# Redesigning a minibinder against an ArsR family regulator

The target was an ArsR family transcriptional regulator from Campylobacterales.

Target sequence: MSEECYRESSNISEVEKAKSFISDNHLEIEKESEKLALLSNSVRLKIVLLLKNFNKLCVCDIGEILEVNQSAISQHLRKLKDGGILNKSREGLTIYYFIDEVNNPDLIGLLEKIFLFKE

Starting binder sequence: MSEEEKKKLEEAVEKFYKRLAKWKKALEEYKKKGPDYLEEGFKLNEKLMKETKKDYDEVAALDPDGEGYFKINMAFVKVQREFYRWKRKNQ

Backbone model:
């Protein structure tokens, strides 16, 4: 049972405008889509929210806070770093992760609009 | 890391902070100029931000897991947040 699409003939100009909208923004859409996919996982979203509110944390502390084993936390952090959301910095013997806000200037604002947490 | 690599990293960090200070100064100047200069100020500050970001990326490339990388990130972000806040208030 096929679904036929009925279209007014006068819509050709609007379809071409819509096509141009998508094609003109394709690279940005794909880049942001990949970041959103990374954040769709609950553990990764919690990691990012922790780093938003507490600036930098090491693997051990993130694992303790979230009650998730360090191996799983390390894999999530690797994915977030490879996807460009986080970076890491070594301070003495400790490796800290933080949000790469320089390359994600709108991420913090987006999270603040979605999540209204008390200070 | 070799002594040559350390010196190269230090020079990149110094270059970053010098350009960041130049951007911050321009931001503060244009915030004071008033409405007739907003478009000019937005344009200049966006250019300076992009140039400073190139220096930031160079530091990251020279020592991607390096000591102090969080520090330069936060320094950049402080100026970036002021710039976007100013833009948002004046649109």
């Amino acid at each position: 049972m096929s679904e036929e699409c009925y279209r007014e003939s006068s819509n050709i100009s609007e379809v071409e405008k819509a096509k141009s909208f998508i094609s003109d923004n394709h690279l940005e859409i794909e880049k942001e889509s990949e970041k959103l996919a990374l954040l769709s996982n609950s553990v990764r979203l919690k990691i990012v929210l922790l780093l938003k509110n507490f600036n930098k944390l090491c693997v051990c502390d993130i694992g303790e806070i979230l009650e998730v084993n360090q191996s799983a936390i390390s894999q999530h952090l690797r994915k977030l770093k490879d996807g460009g959301i986080l970076n890491k910095s070594r301070e003495g013997l400790t490796i800290y992760y933080f949000i790469d806000e320089v390359n994600n200037p709108d991420l913090i604002g987006l999270l603040e609009k979605i999540f209204l947490f008390k200070e | 890391m070799s002594e040559e690599e350390k010196k190269k990293l230090e020079e990149a960090v110094e270059k970053f902070y010098k350009r960041l200070a130049k951007w911050k100064k321009a931001l503060e100047e244009y915030k004071k100029k008033g409405p007739d200069y907003l478009e000019e100020g937005f344009k200049l500050n966006e250019k300076l931000m992009k140039e400073t970001k190139k220096d930031y990326d160079e530091v990251a490339a020279l020592d991607p897991d390096g000591e102090g990388y969080f520090k330069i990130n936060m320094a950049f972000v402080k100026v970036q947040r002021e710039f976007y806040r100013w833009k948002r208030k004046n649109q």

Every structure and outcome here was predicted by computer, and none was measured in an experiment.

Candidate 1 combined F70W and V77L in the binder's third helix. F70 had rested against target N55, K56 and F98, with a backbone hydrogen bond to S89, while binder V77 had touched target E101. Probably, the pair left the binder holding the target far less tightly, according to the prediction. No reliable pose emerged, so there were no new contacts to read. Both replacements added bulk and may have crowded the interface, but neither could be blamed alone. The starting design remained the template for further replacements.

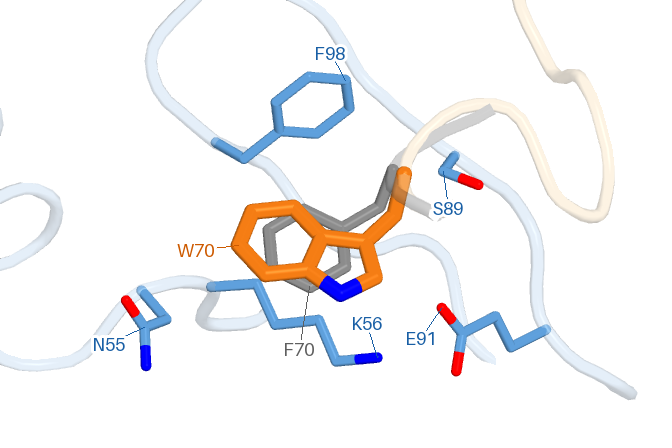
Binder F70W beside target N55, K56, S89, E91 and F98, with the old side chain in gray, the new one in orange and target residues in blue. Each close-up shows one of several predicted models, with close polar atoms joined by dashes; only those that persist from model to model count as bonds in the text.

Candidate 2 paired D65E, in the loop before the third helix, with R81K in that helix. D65 had formed a salt bridge with target K88, and R81 with target E101. The pair appeared inconsequential for predicted binding and was not kept. Both bridges survived, presumably because the charges were conserved. Binder E65 gained a backbone hydrogen bond with target R90, and binder E67 met target E91. However, binder K81 sat near the like-charged target K52, and hydrogen bonds to target S89 and the E101 backbone disappeared, so gains and losses may have cancelled.

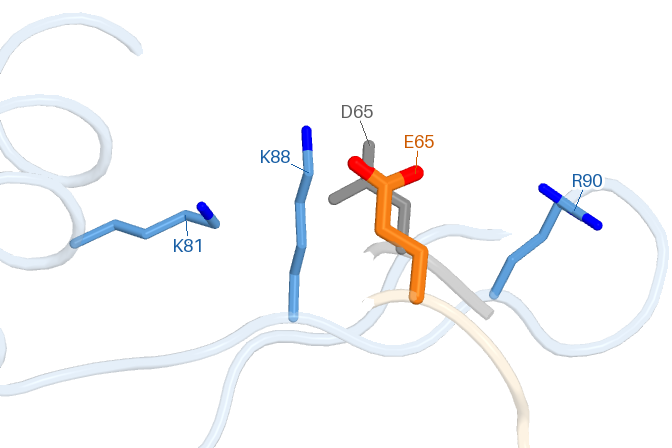
Binder D65E with the target's K81, K88 and R90.

Candidate 3 tried N73L, at a third-helix position that had leaned on target F98. The predicted call was that it did essentially nothing to binding, and the template stayed. Leucine kept the F98 contact and also reached target D100 and V102. The extra nonpolar contact may have been offset by the cost of covering polar groups on the target.

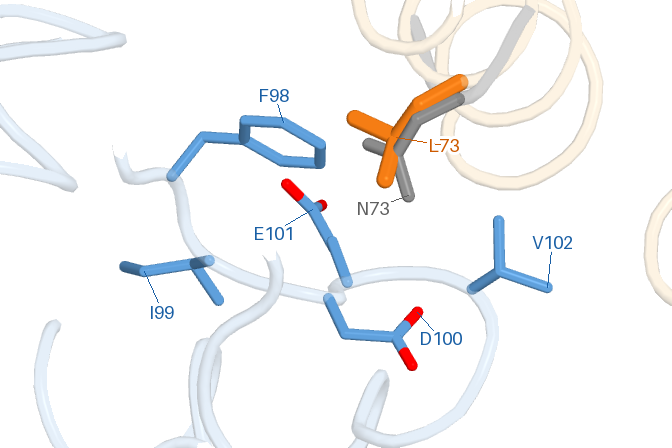
Binder N73L alongside target F98, I99, D100, E101 and V102.

Candidate 4 brought together E67D and F70M. In the binder's loop, E67 had lain against target R90, while the F70 ring had met target N55, K56 and F98. The short version for this pair was that binding was expected to be worse, and both were dropped. The binder could not be placed with confidence. Aspartate has less reach than glutamate, and methionine is flexible where phenylalanine is flat and rigid, so either change could have loosened the fit.

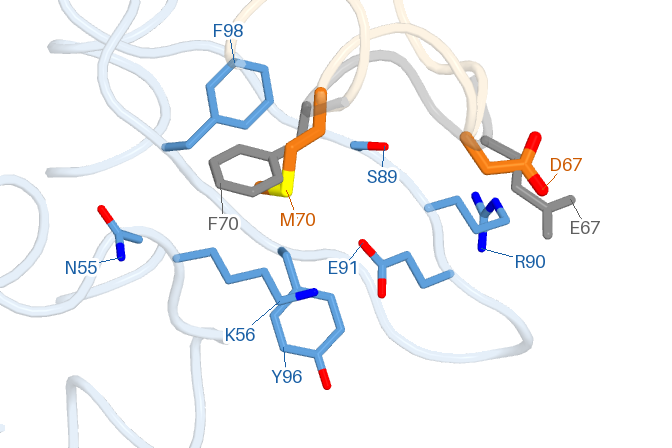
Binder F70M and E67D among target N55, K56, S89, R90, E91, Y96 and F98.

Candidate 5 made the single replacement F70Y, adding a hydroxyl to the ring that had touched target N55, K56 and F98. The mutation boosted predicted affinity for the target and entered the template. Y70 kept K56, F98 and the backbone hydrogen bond to S89, though not N55. Binder G68 gained a backbone hydrogen bond with target R90, while binder D65 stopped resting on target K88 and binder Y69 lost its hydrogen bond to target N87. Tyrosine may have preserved the aromatic fit while offering a more polar edge to polar surroundings, although no specific partner for the hydroxyl was evident.

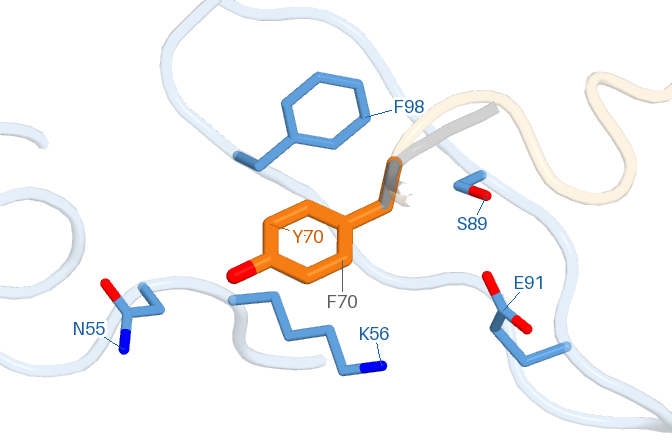
Binder F70Y with target N55, K56, S89, E91 and F98.

Candidate 6 tested Y70H, exchanging the tyrosine that had sat against target K56 and F98. Probably, it left the modelled binder gripping the target far less tightly, so Y70 stayed. The prediction offered no trustworthy arrangement of the two proteins. Histidine is aromatic too, but it is smaller and more polar, which suggested that this site needed the broader nonpolar face of a six-membered ring.

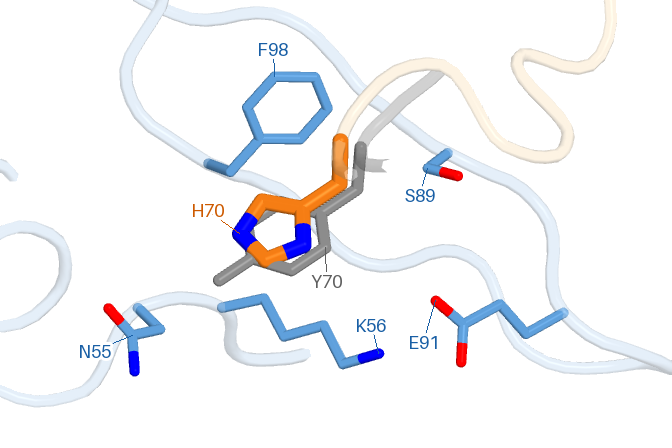
Binder Y70H with target N55, K56, S89, E91 and F98.

Candidate 7 introduced V77N in the third helix, where valine had pressed against target E101. The replacement appeared severely detrimental to predicted binding and was discarded. With no dependable pose, the reason could only be inferred. Valine may have covered the nonpolar stem of the glutamate, a job that asparagine would do poorly despite its similar size. Together with the candidate containing V77L, this hinted at a preference for a compact hydrophobic side chain, though leucine was never tested alone.

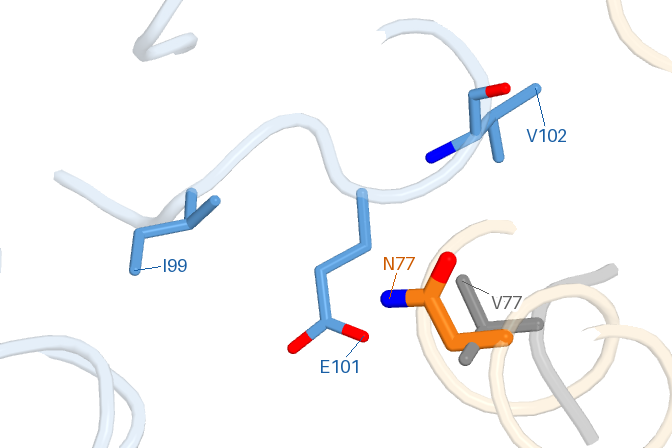
Binder V77N near target I99, E101 and V102.

Candidate 8 carried D57E in the second helix, where aspartate had only grazed target N103. The predicted call was no real effect on binding, and the template kept D57. The longer glutamate still only brushed N103, and the backbone hydrogen bond between binder G68 and target R90 was lost. Position 57 was probably too peripheral for a little extra reach to matter.

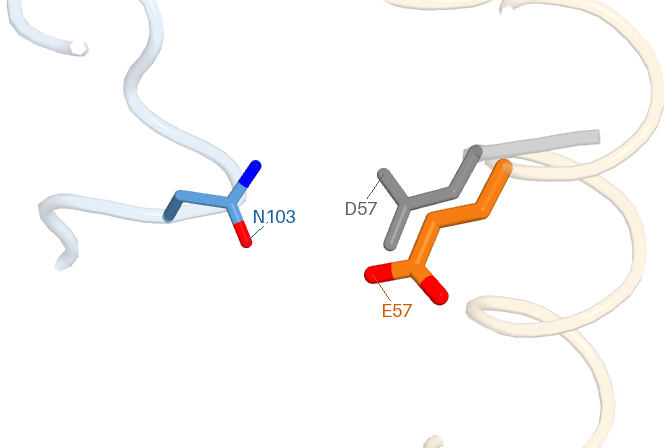
Binder D57E next to target N103.

Candidate 9 reversed a loop charge with D65R. In the template, D65 had made only glancing contact with target R90. The short version of the prediction was likely worse binding, so the aspartate stayed. R65 put a positive charge near R90, and although binder Y69 regained its hydrogen bond to target N87, hydrogen bonds from binder G68, Y69 and Q80 to target R90, S89 and E101, respectively, were lost. Repulsion between the arginines may have unsettled the loop and the helix after it.

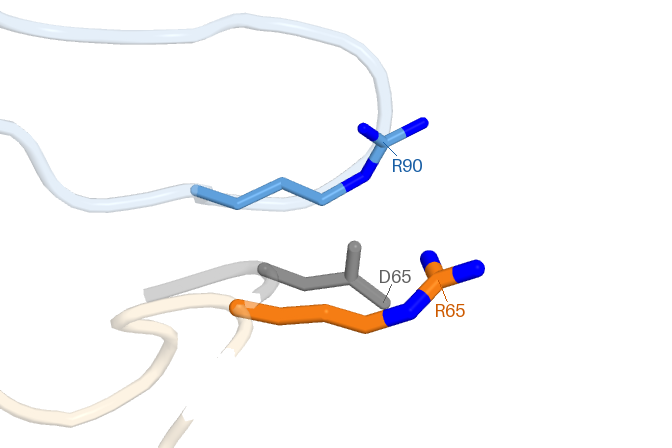
Binder D65R next to target R90.

Candidate 10 placed Y69L at the start of the third helix, where tyrosine had lain on target S89 and F98. The mutation raised computed affinity for the target, and this became the template. L69 nestled against target N87 and F98 and kept the backbone hydrogen bond to S89, while binder D65 gained a backbone hydrogen bond with target R90. The smaller hydrophobic side chain may have let the loop, in this template, settle more comfortably along the target's strand.

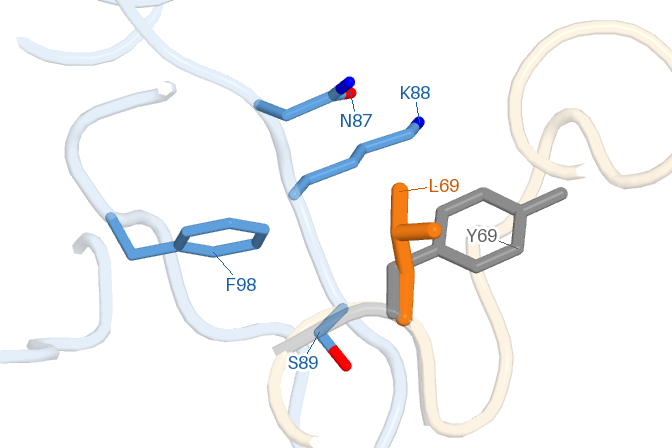
Binder Y69L with target N87, K88, S89 and F98.

Candidate 11 combined D63L and N73H. Loop residue D63 had made no lasting contact with the target, and N73 had touched target F98. The pair appeared beneficial to predicted binding, and both joined the template. H73 lay against target F98 and V102 and hydrogen bonded to the backbone of I99 and E101. Binder D65 gained a salt bridge with target R90, and binder E67 settled against that arginine, while hydrogen bonds from binder D57, D65 and G66 were lost. Histidine can both donate and accept hydrogen bonds, so it may have satisfied backbone groups that leucine at 73 could not. L63 still had no steady target contact, but it could have reshaped the loop, so the credit belonged to the pair.

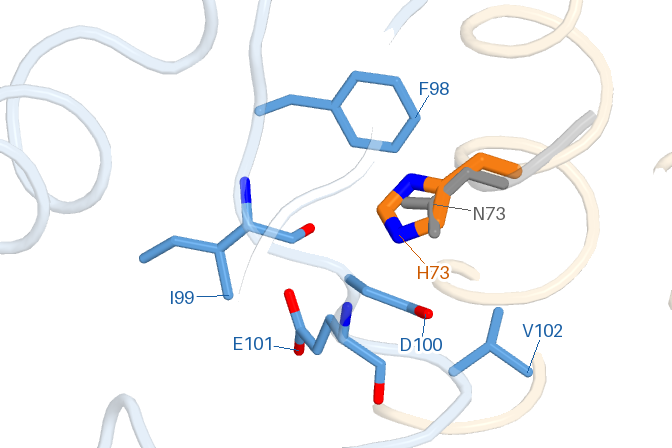
Binder N73H alongside target F98, I99, D100, E101 and V102.

Candidate 12 tried D65W, replacing the aspartate that now formed a salt bridge with target R90. Probably, this left the binder attached far less tightly in the prediction, and it was not adopted. W65 lay against target N87 and F98 instead. R90 also lost its backbone hydrogen bond with binder G66 and its salt bridge with binder E67, which ended up near the like-charged target E91. The large ring seemed to have drawn the loop out of place, at a cost that a restored hydrogen bond from G66 to target S89 did not cover.

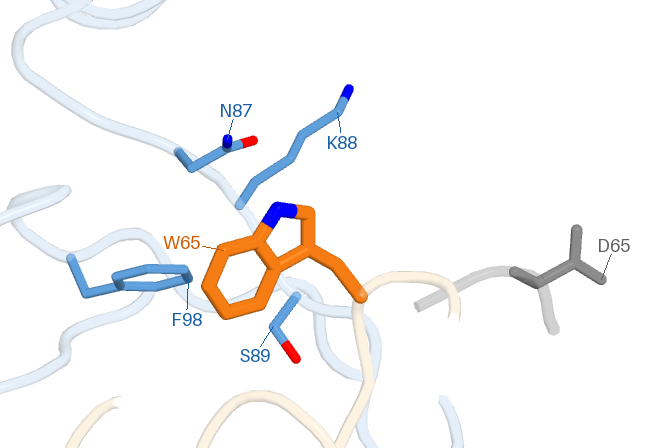
Binder D65W with target N87, K88, S89 and F98, the old binder laid onto the new pose.

Candidate 13 made the replacement F76Y in the third helix, where phenylalanine had rested on target V102. The predicted call was unchanged binding, and F76 was retained. Tyrosine made the same contact. The ring probably did the work against this small hydrophobic side chain, with the hydroxyl adding nothing useful.

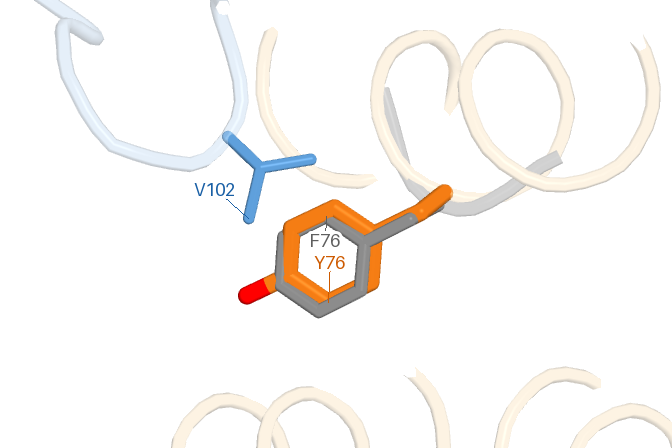
Binder F76Y beside target V102.

Candidate 14 removed a hydroxyl through Y56F, at a second-helix position that had also touched target V102. In short, no change in binding was expected, and the template kept Y56. Phenylalanine met V102 as tyrosine had. As at binder position 76, either ring seemed sufficient to cover the valine.

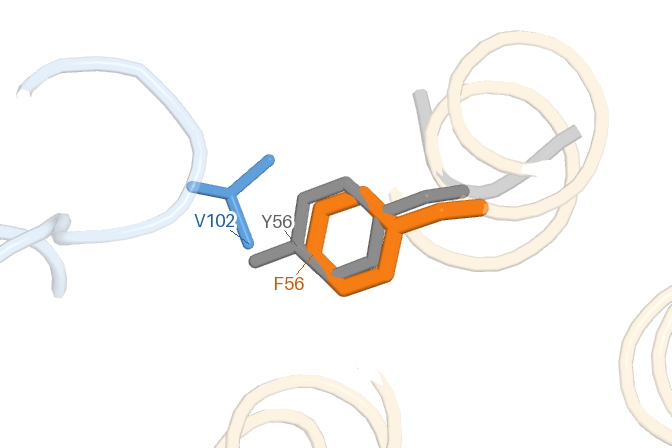
Binder Y56F beside target V102.

Candidate 15 introduced E67A in the loop, where glutamate had lain along target R90 and formed a salt bridge with it. The mutation spared predicted affinity for the target but was not carried forward. Alanine scarcely reached R90, and binder D65 lost its salt bridge to that residue too. These bridges may have contributed little, as often happens when water competes for charged groups, while the loop's backbone hydrogen bonds to R90 persisted.

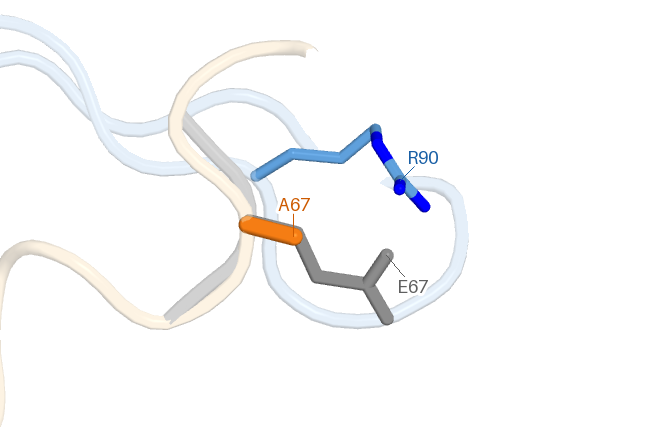
Binder E67A next to target R90.

Candidate 16 tested K53A in the second helix. The lysine had touched target V102 and hydrogen bonded to N103. Probably, the replacement left the modelled binder holding on about as tightly, and K53 stayed. Alanine only skimmed V102, and binder H73 lost its contact with that valine. Hydrogen bonds returned from binder D57, D65 and G66 to target N103, R90 and S89, respectively, and may have made up the difference.

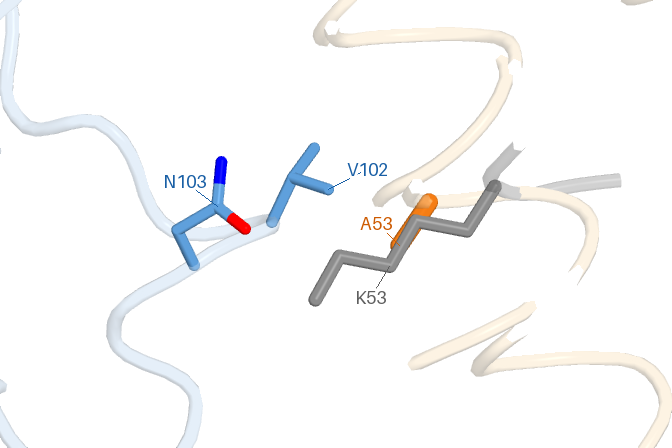
Binder K53A near target V102 and N103.

Candidate 17 restored the original tyrosine with L69Y. Leucine had contacted target N87, S89 and F98, with a backbone hydrogen bond to S89. The reversal appeared inconsequential for predicted binding, so the template kept L69. Y69 preserved those contacts and added a hydrogen bond to N87. Leucine's earlier advantage may have depended on its surroundings, which had since acquired L63 and H73, but the contacts did not explain the difference.

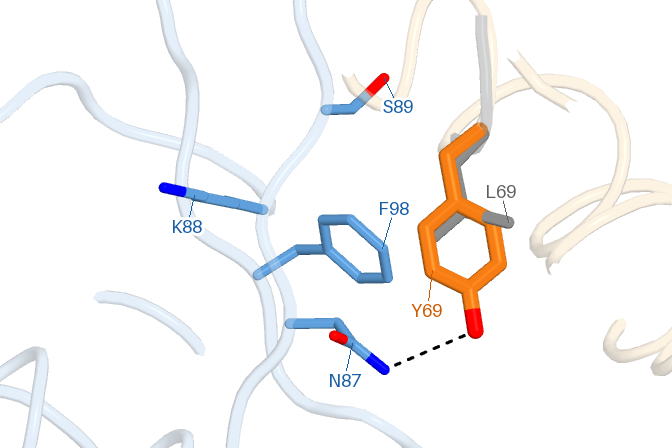
Binder L69Y with target N87, K88, S89 and F98.

The best design overall was candidate 11, carrying D63L, Y69L, F70Y and N73H. It was predicted to bind far better than the starting design, with a confidently modelled interface.

Final binder sequence: MSEEEKKKLEEAVEKFYKRLAKWKKALEEYKKKGPDYLEEGFKLNEKLMKETKKDYDEVAALLPDGEGLYKIHMAFVKVQREFYRWKRKNQ

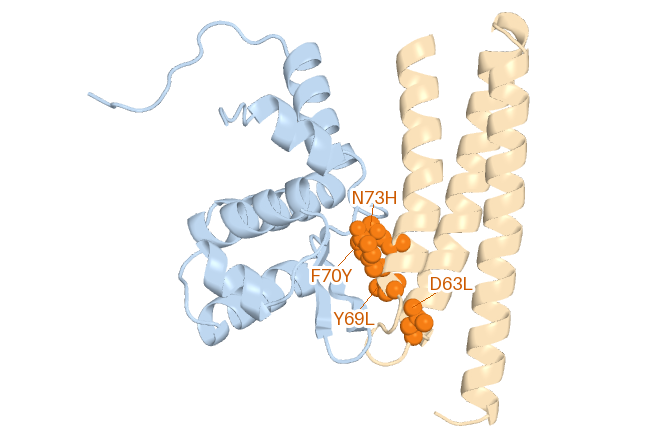
The whole final complex, with the target in pale blue, the binder in pale orange and side chains that differ from the start as orange spheres.

For this target, the predictions favored a binder whose third helix covered target F98 and the loop around E101 and V102. Binder position 70 did best with tyrosine, ahead of phenylalanine, and position 77 with valine. Position 69 accepted leucine or tyrosine in the final setting. Histidine at 73, favored together with leucine at 63, combined close packing with hydrogen bonds to the target backbone. Either phenylalanine or tyrosine served at 56 and 76 against target V102. Further along, binder Q80 and R81 engaged target E101 and binder Y84 met target P105, though none was varied alone.

In the binder's loop, the predictions favored backbone pairing with target R90 and an acidic residue at 65, while the side chains of binder E67 and K53 were each dispensable. The replacements to avoid were arginine or tryptophan at 65, histidine at 70 and asparagine at 77. Tryptophan or methionine at 70, leucine at 77 and aspartate at 67 were also suspect, but were tested only in pairs.